Designing a nanobody against a colicin immunity domain

A lone cysteine sits in a loop at this binding site, amid acidic residues and beside helices that carry hydrophobic side chains. The target is a colicin immunity domain-containing protein from Streptomycetaceae, possibly just one domain of it, and the binder is a 115-residue nanobody. Every structure and change in binding described here is a computer's prediction, not an experimental observation.

Target sequence: MDTRIEPFLIIASAMLQRRIKAPEFETVFLALFRGPAGEIRGDAGDAVSRLFSAVDSYCADPELRDDHDLDEQSLRLEVARFIERVKEIYGL

Starting nanobody: EVQLVESGGGLVQAGESLRLSCAASGSIDGYILLGWYRQPPGKQREGVAAIKVRGRLLYAESVKGRFAISKANAKNTVYLQMNSLRPEDTAVYYCKVNLGLREYWGQGTQVTVSS

Co-folded model of the target and the binder:
Amino acid sequence: MDTRIEPFLIIASAMLQRRIKAPEFETVFLALFRGPAGEIRGDAGDAVSRLFSAVDSYCADPELRDDHDLDEQSLRLEVARFIERVKEIYGL
Amino acid sequence: EVQLVESGGGLVQAGESLRLSCAASGSIDGYILLGWYRQPPGKQREGVAAIKVRGRLLYAESVKGRFAISKANAKNTVYLQMNSLRPEDTAVYYCKVNLGLREYWGQGTQVTVSS
């Protein structure tokens, strides 16, 4: 397992457990993505990139969301899919 | 610590244009969101326009096609071009910058659109 994925799993689990909210998740995810963990390649890198696309589509302000933007519930669904995909990749 | 100062508000007639500026006292590099919000008289503050980290632009439906948000990185400044103004655009307009976990707001600038 590429251990650089672990920080993403930690914050993803915290989001699903409602220990952090979507704005906190967005902030920390983007900080991690800018660092070494954002350089993961292969299927795991593709999973992180898909989660980035979901974060980029997330909008906290209902007035600014269009039909294709994500609210917190929809972002949480994408976070759950990320965890499932990473477990599949590494046989967990 | 970042301070934000809005300018460019005023009284205009319906159909006219205004350009708002938001000057930041320090670097806004590494922003999560740059945004303009407004508070109409007697109403809650609402989002108007925003720039997300990779330059994606967001607009409230009521302003699409009339307002344009932009930034000048070298000047640490965010702009809101407001065209075809309507009386319902009357509000105090606030600049917001999210840097990391911190949220910074300006003091606001009044925009009044008369018919």

Residues are numbered sequentially along each chain, without an antibody numbering scheme. At the start, the nanobody's CDR2 loop reaches the target's Glu26, Leu30, Phe52 and the stretch from Asp56 to Asp69. CDR1 meets the target's Glu26 and Leu30, CDR3 its Thr27, and the framework its Asp61 and Glu63. All mutations are in the nanobody, and each design is built on and compared with the incumbent, the best design so far.

1. Q: What happens with arginine in place of Lys52, tyrosine in place of Arg56 and valine in place of Leu58, all in CDR2? A: A large predicted loss. In the incumbent, Lys52 and Arg56 form salt bridges with the target's Glu26 and Asp69, while Leu58 rests against its Cys59. The mutant cannot be placed reliably, and no single mutation can be blamed.

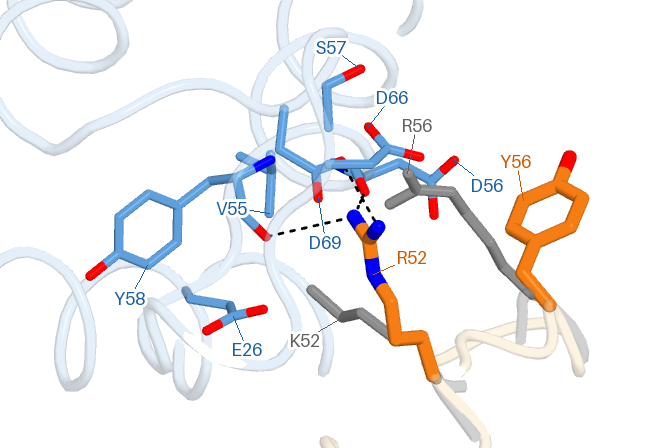
Arginine in place of Lys52 and tyrosine in place of Arg56 near the target's Glu26, Asp56 and Asp69, with old side chains gray, new ones orange and target residues blue. Throughout, dashed lines are the polar contacts of just the one model drawn; the discussion ignores those that don't recur across predictions.

2. Q: How does tyrosine in place of Arg54, in CDR2, fare? A: It comes out far ahead in the prediction and becomes the incumbent. Arginine lies against the target's Phe52, whereas tyrosine covers both Phe52 and Leu30. An aromatic ring probably suits this hydrophobic patch better than a flexible, charged chain, enough to outweigh the Val53 contact and Arg56 hydrogen bond that the nanobody gives up.

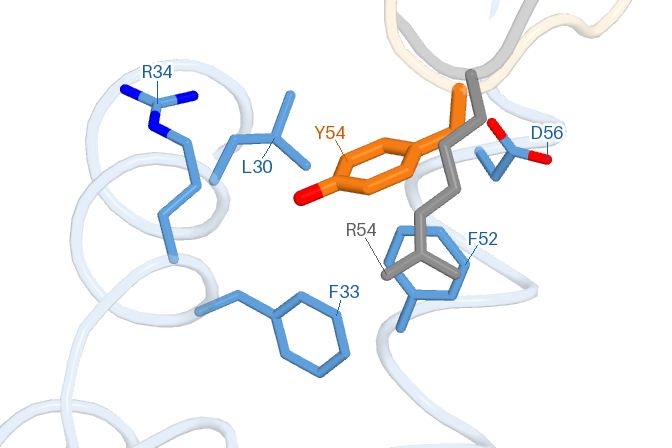
Tyrosine in place of Arg54, with the target's Leu30, Phe33, Arg34 and Phe52.

3. Q: What follows from lysine in place of Arg56, tyrosine in place of Leu58 and, in CDR3, tyrosine in place of Leu101? A: The design falls far behind in the prediction. The original residues contact the target's Asp69, Cys59 and Thr27 respectively, but the mutant has no dependable binding arrangement. Keeping a positive charge at position 56 is not enough in this combination.

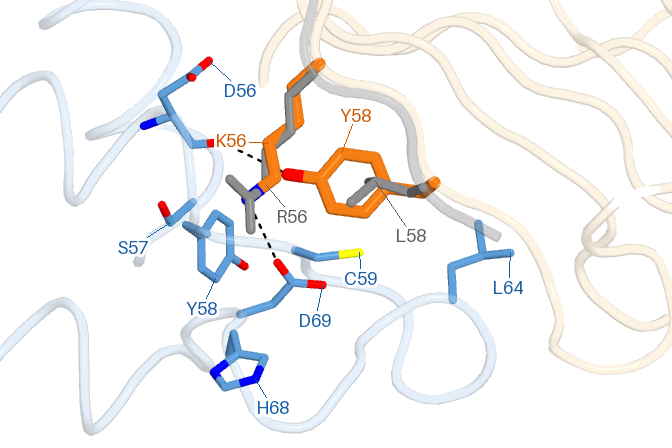
Lysine in place of Arg56 and tyrosine in place of Leu58, near the target's Asp56, Cys59 and Asp69.

4. Q: What does serine in place of Lys52 do on its own? A: It brings a large predicted loss. Lysine pairs with the target's Glu26 and hydrogen-bonds to the backbone of its Val55 and Tyr58. With serine, no convincing complex emerges, presumably because a short, neutral side chain cannot span these partners.

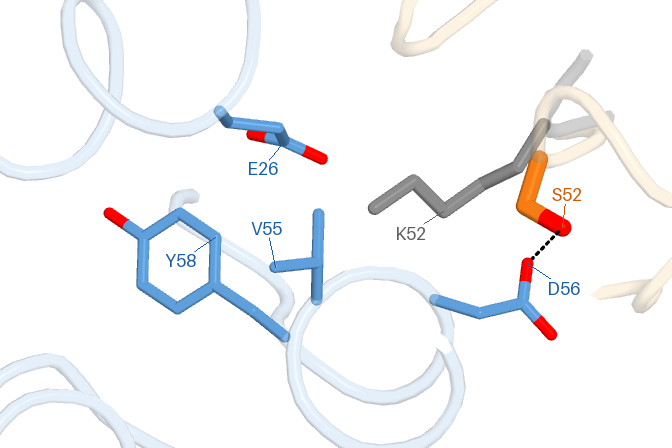
Serine in place of Lys52, with the target's Glu26, Val55 and Tyr58.

5. Q: How does methionine in place of Tyr54 compare? A: The predicted loss is large. Methionine keeps the contact with the target's Phe52 but misses its Leu30, and the nanobody's Arg56 slips off the target's Ser57. Hydrophobic character alone seems insufficient here; the ring's broad, flat shape probably matters.

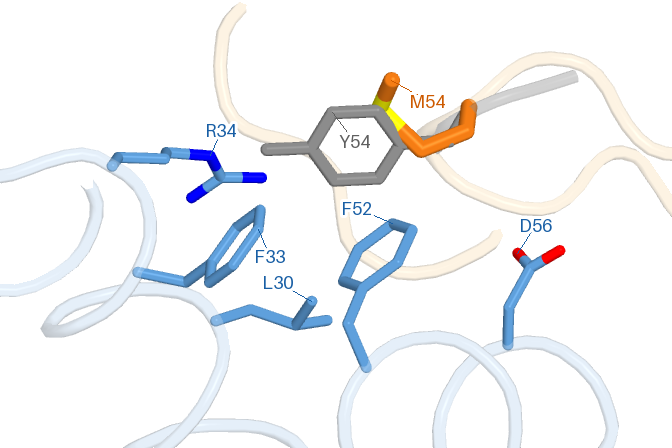
Methionine in place of Tyr54, beside the target's Leu30 and Phe52.

6. Q: What comes of alanine in place of Val53, in CDR2? A: A clear predicted gain, and this design takes over as incumbent. Valine only grazes the target's Leu30, and alanine grazes its Leu30 and Arg34. The nanobody also sheds a hydrogen bond from Lys52 to the target's Val55, so the contacts do not explain the gain.

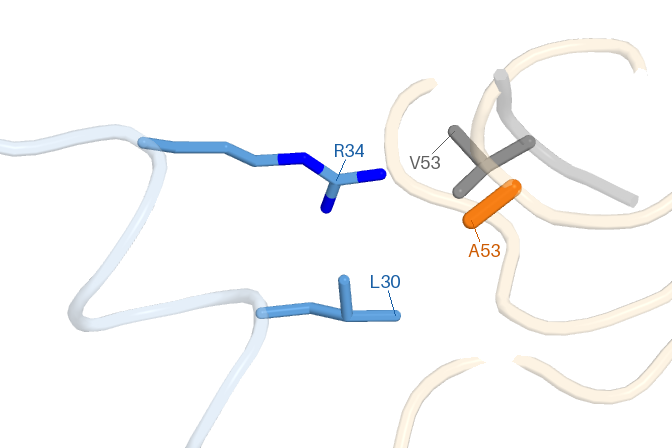
Alanine in place of Val53, near the target's Leu30 and Arg34.

7. Q: What is the effect of alanine in place of Tyr59, in CDR2? A: The prediction is essentially unchanged, so the incumbent stays. Either residue merely brushes the target's Glu63 and Leu64. This ring at the margin of the interface appears to contribute little.

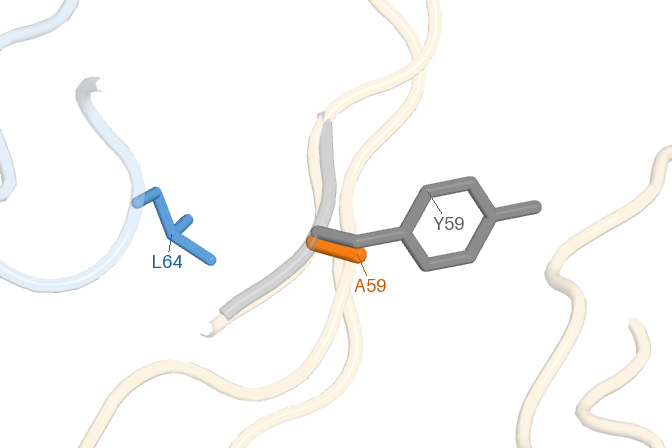
Alanine in place of Tyr59, near the target's Leu64.

8. Q: What about asparagine in place of Tyr59 with two CDR3 mutations, serine in place of Gly100 and phenylalanine in place of Leu101? A: The design comes out level in the prediction and is not kept. Position 59 remains marginal, and the backbone of Ser100 gains a hydrogen bond to the target's Thr27. Phe101 lies on the target's Thr27 and Val28, where leucine lies on Glu24 and Thr27. New contacts need not add up to an advantage.

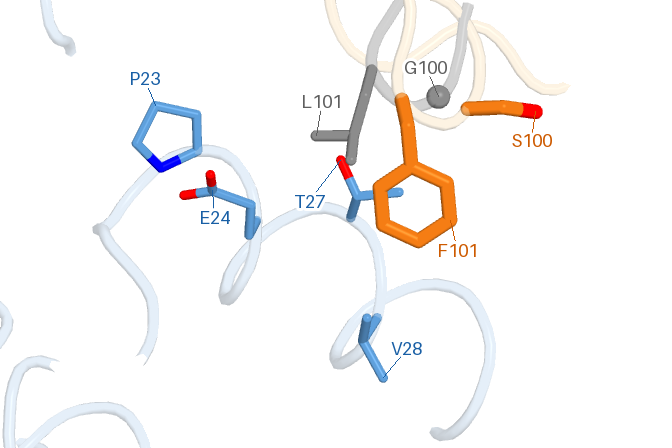
Serine in place of Gly100 and phenylalanine in place of Leu101, by the target's Glu24, Thr27 and Val28.

9. Q: Where does glycine in place of Tyr54 leave the design? A: Plainly behind in the prediction. The incumbent's tyrosine nestles among the target's Leu30, Phe33, Arg34 and Phe52, while glycine offers only a backbone hydrogen bond to its Asp56. The nanobody's Gly30 and Tyr31 gain backbone hydrogen bonds to the target's Arg34, which may partly offset the missing ring.

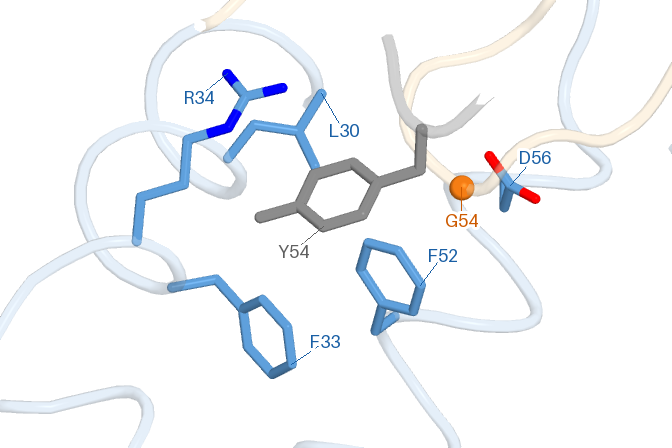
Glycine in place of Tyr54, with the target's Leu30, Phe33, Arg34, Phe52 and Asp56.

10. Q: How does arginine in place of Leu101 perform? A: There is no appreciable predicted change, and leucine stays. Arginine trades leucine's packing against the target's Glu24 and Thr27 for a salt bridge with that glutamate, and CDR1 picks up contacts with the target's Leu30 and Arg34. Position 101 seems to accept either charge pairing or hydrophobic contact.

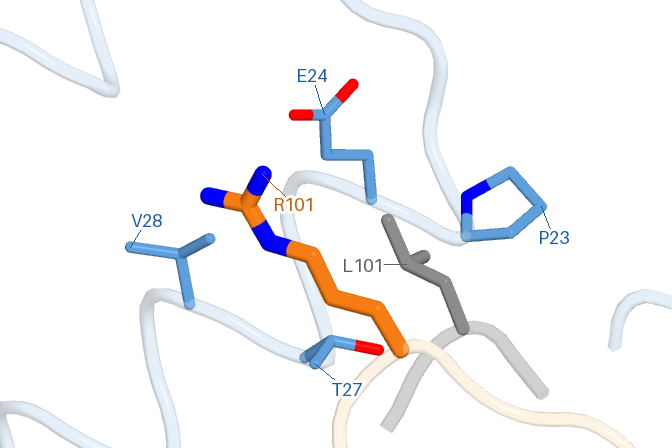
Arginine in place of Leu101, beside the target's Glu24 and Thr27.

11. Q: What results from lysine in place of Asn98, phenylalanine in place of Leu101 and threonine in place of Arg102, all in CDR3? A: The design comes out clearly ahead in the prediction, and all three mutations pass into the new incumbent. Asn98 has no lasting contact, whereas the longer lysine hydrogen-bonds to the backbone of the target's Pro23. Phe101 adds the target's Val28 to leucine's contacts, and neither residue at 102 engages steadily. The credit cannot be divided among them.

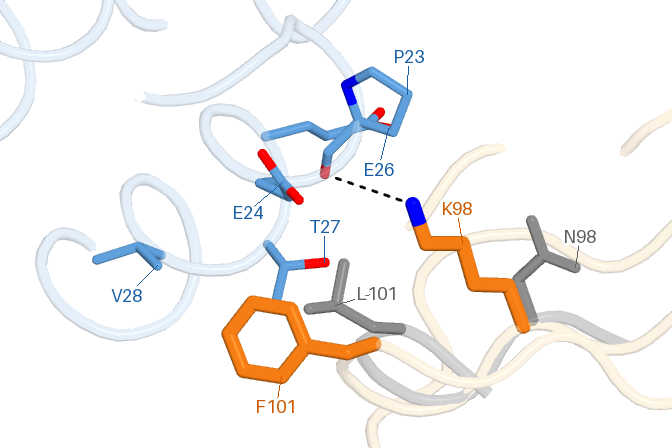
Lysine in place of Asn98 and phenylalanine in place of Leu101, by the target's Pro23, Glu24, Thr27 and Val28.

12. Q: What happens with histidine in place of Ile32 in CDR1, arginine in place of Lys52 and tryptophan in place of Phe101? A: Predicted binding suffers a large loss. The incumbent's Ile32 and Lys52 both meet the target's Glu26, and Phe101 covers its Glu24, Thr27 and Val28; the mutant's placement is uncertain. Arginine at 52 also features in design 1, suggesting that charge alone cannot substitute for lysine's fit, though neither design isolates it.

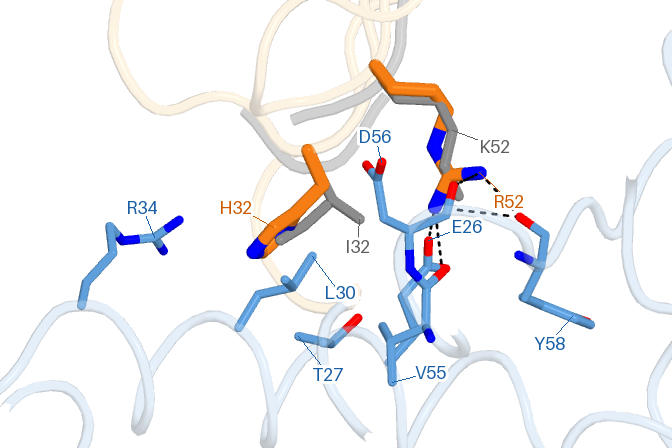
Histidine in place of Ile32 and arginine in place of Lys52, near the target's Glu26, Asp56 and Tyr58.

13. Q: How does serine in place of Arg56 fare? A: It lands far behind in the prediction. Arginine forms a salt bridge with the target's Asp69 and a hydrogen bond to the backbone of its Asp56. Serine makes neither and scarcely reaches Asp56, so this acidic region probably needs length and positive charge.

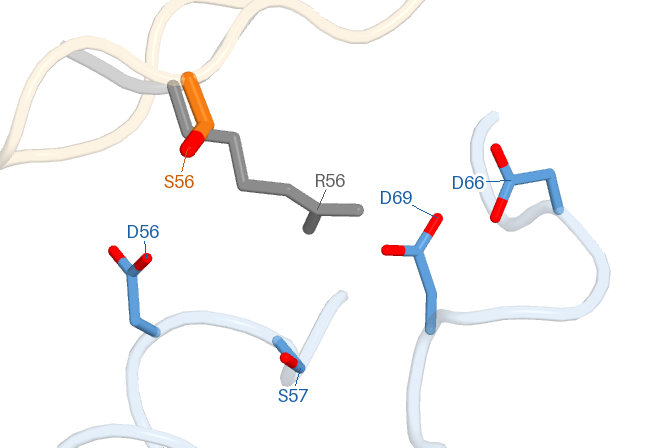
Serine in place of Arg56, with the target's Asp56 and Asp69.

14. Q: What follows from valine in place of Lys52, tryptophan in place of Leu58 and serine in place of Lys98? A: The outcome is a large predicted loss. The replaced residues contact the target's Glu26, Cys59 and Pro23 respectively, and the mutant yields no trustworthy complex. Given design 4, removing Lys52 could be enough, so little is learned about the other two mutations.

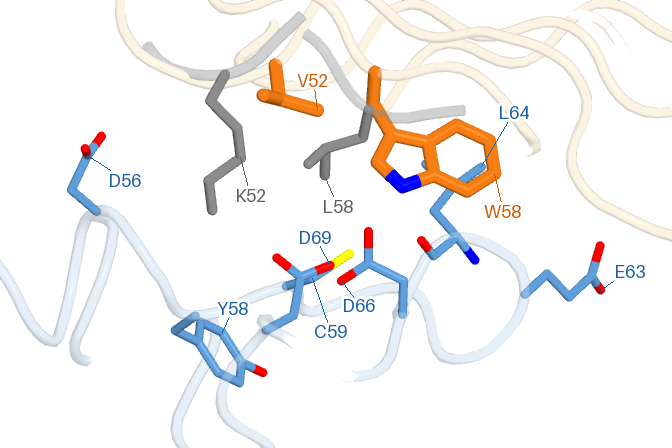
Valine in place of Lys52 and tryptophan in place of Leu58, near the target's Asp56, Tyr58 and Cys59.

15. Q: What does arginine in place of Lys98 do? A: It draws level in the prediction, leaving the incumbent in place. Arginine preserves the hydrogen bond to the backbone of the target's Pro23 and also leans on that proline. Either long hydrogen-bond donor apparently serves.

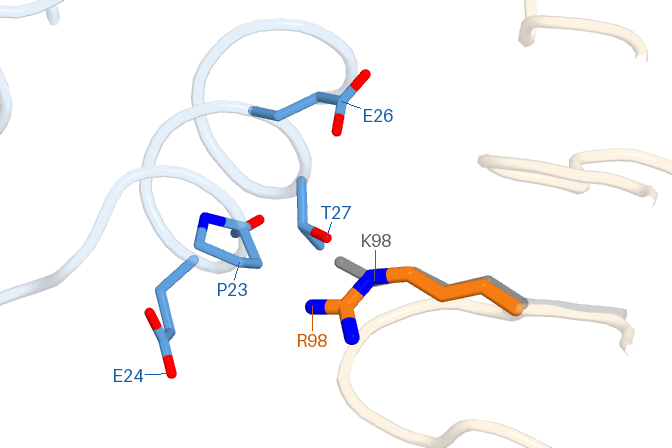
Arginine in place of Lys98, beside the target's Pro23.

16. Q: How does asparagine in place of Arg56 compare? A: It gives a clear predicted loss. Like serine, it gives up the salt bridge with the target's Asp69 and the hydrogen bond to its Asp56, probably for want of reach and charge. The contacts do not show why this loss is smaller than serine's.

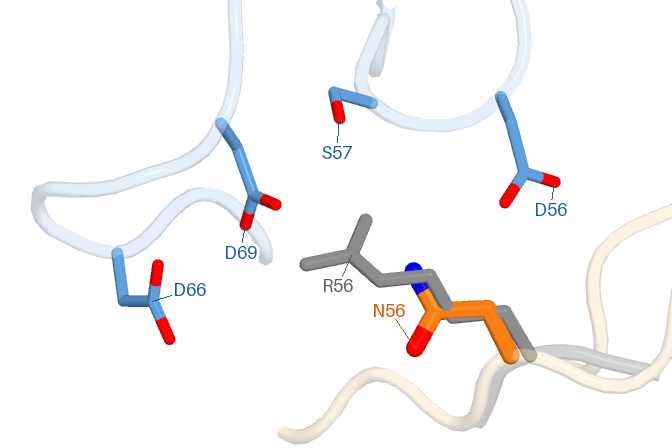
Asparagine in place of Arg56, with the target's Asp56 and Asp69.

17. Q: What comes of glutamine in place of Gly30 in CDR1, valine in place of Tyr54 and tryptophan in place of Tyr59? A: The design ends up far behind in the prediction. Positions 30 and 59 hardly meet the target before or after, while valine retains only Phe52 of tyrosine's target partners. The missing ring is the likeliest cause, though it is not isolated here, and a new salt bridge from Lys98 to the target's Glu26 does not compensate.

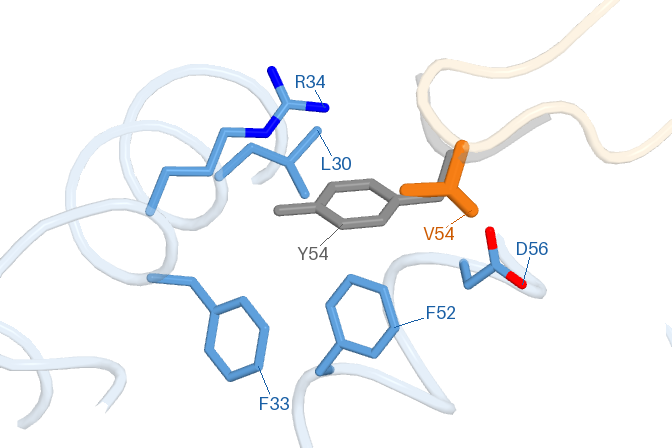
Valine in place of Tyr54, with the target's Leu30, Phe33, Arg34 and Phe52.

18. Q: What is the effect of tyrosine in place of Lys98? A: The prediction barely moves, and lysine is retained. Tyrosine keeps the hydrogen bond to the backbone of the target's Pro23, rests against that proline and adds a hydrogen bond to its Thr27. Positive charge therefore seems dispensable at this position.

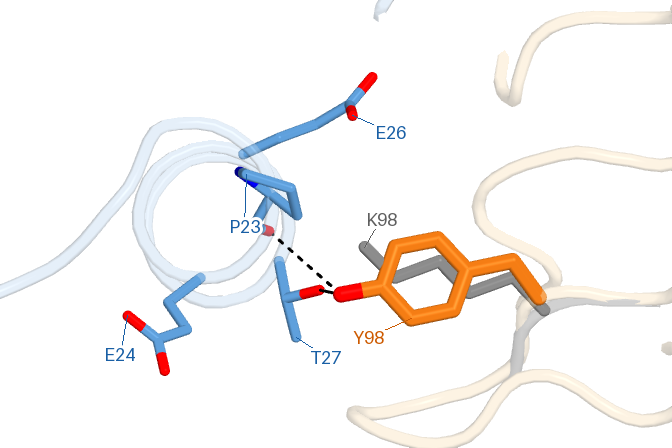
Tyrosine in place of Lys98, near the target's Pro23 and Thr27.

The best overall is design 11, carrying Ala53, Tyr54, Lys98, Phe101 and Thr102. It comes out far ahead of the starting nanobody in the prediction, with a confidently modelled interface.

Final nanobody: EVQLVESGGGLVQAGESLRLSCAASGSIDGYILLGWYRQPPGKQREGVAAIKAYGRLLYAESVKGRFAISKANAKNTVYLQMNSLRPEDTAVYYCKVKLGFTEYWGQGTQVTVSS

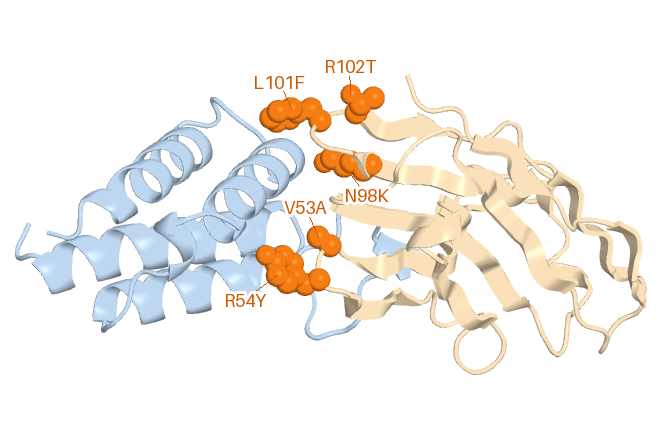
The whole final complex, with the target pale blue, the nanobody pale orange and side chains that differ from the start as orange spheres.

The predictions favor a binder built around three CDR2 residues: Lys52 for the target's Glu26 and nearby backbone, Tyr54 for its patch of Leu30, Phe33, Arg34 and Phe52, and Arg56 for its Asp69. Between the first two, they prefer alanine to valine at 53. Nanobody Ile32, Tyr37 and Leu58 supply further contacts but are never tested singly.

CDR3 has more latitude. Lysine, arginine and tyrosine at 98 all reach the target's Pro23 backbone with similar predicted results, and position 101 accommodates leucine, phenylalanine or arginine along the target's Glu24 to Val28. Position 59 appears to matter little. What the predictions advise against is replacing Lys52, putting a short neutral residue at 56, or giving up the aromatic ring at 54.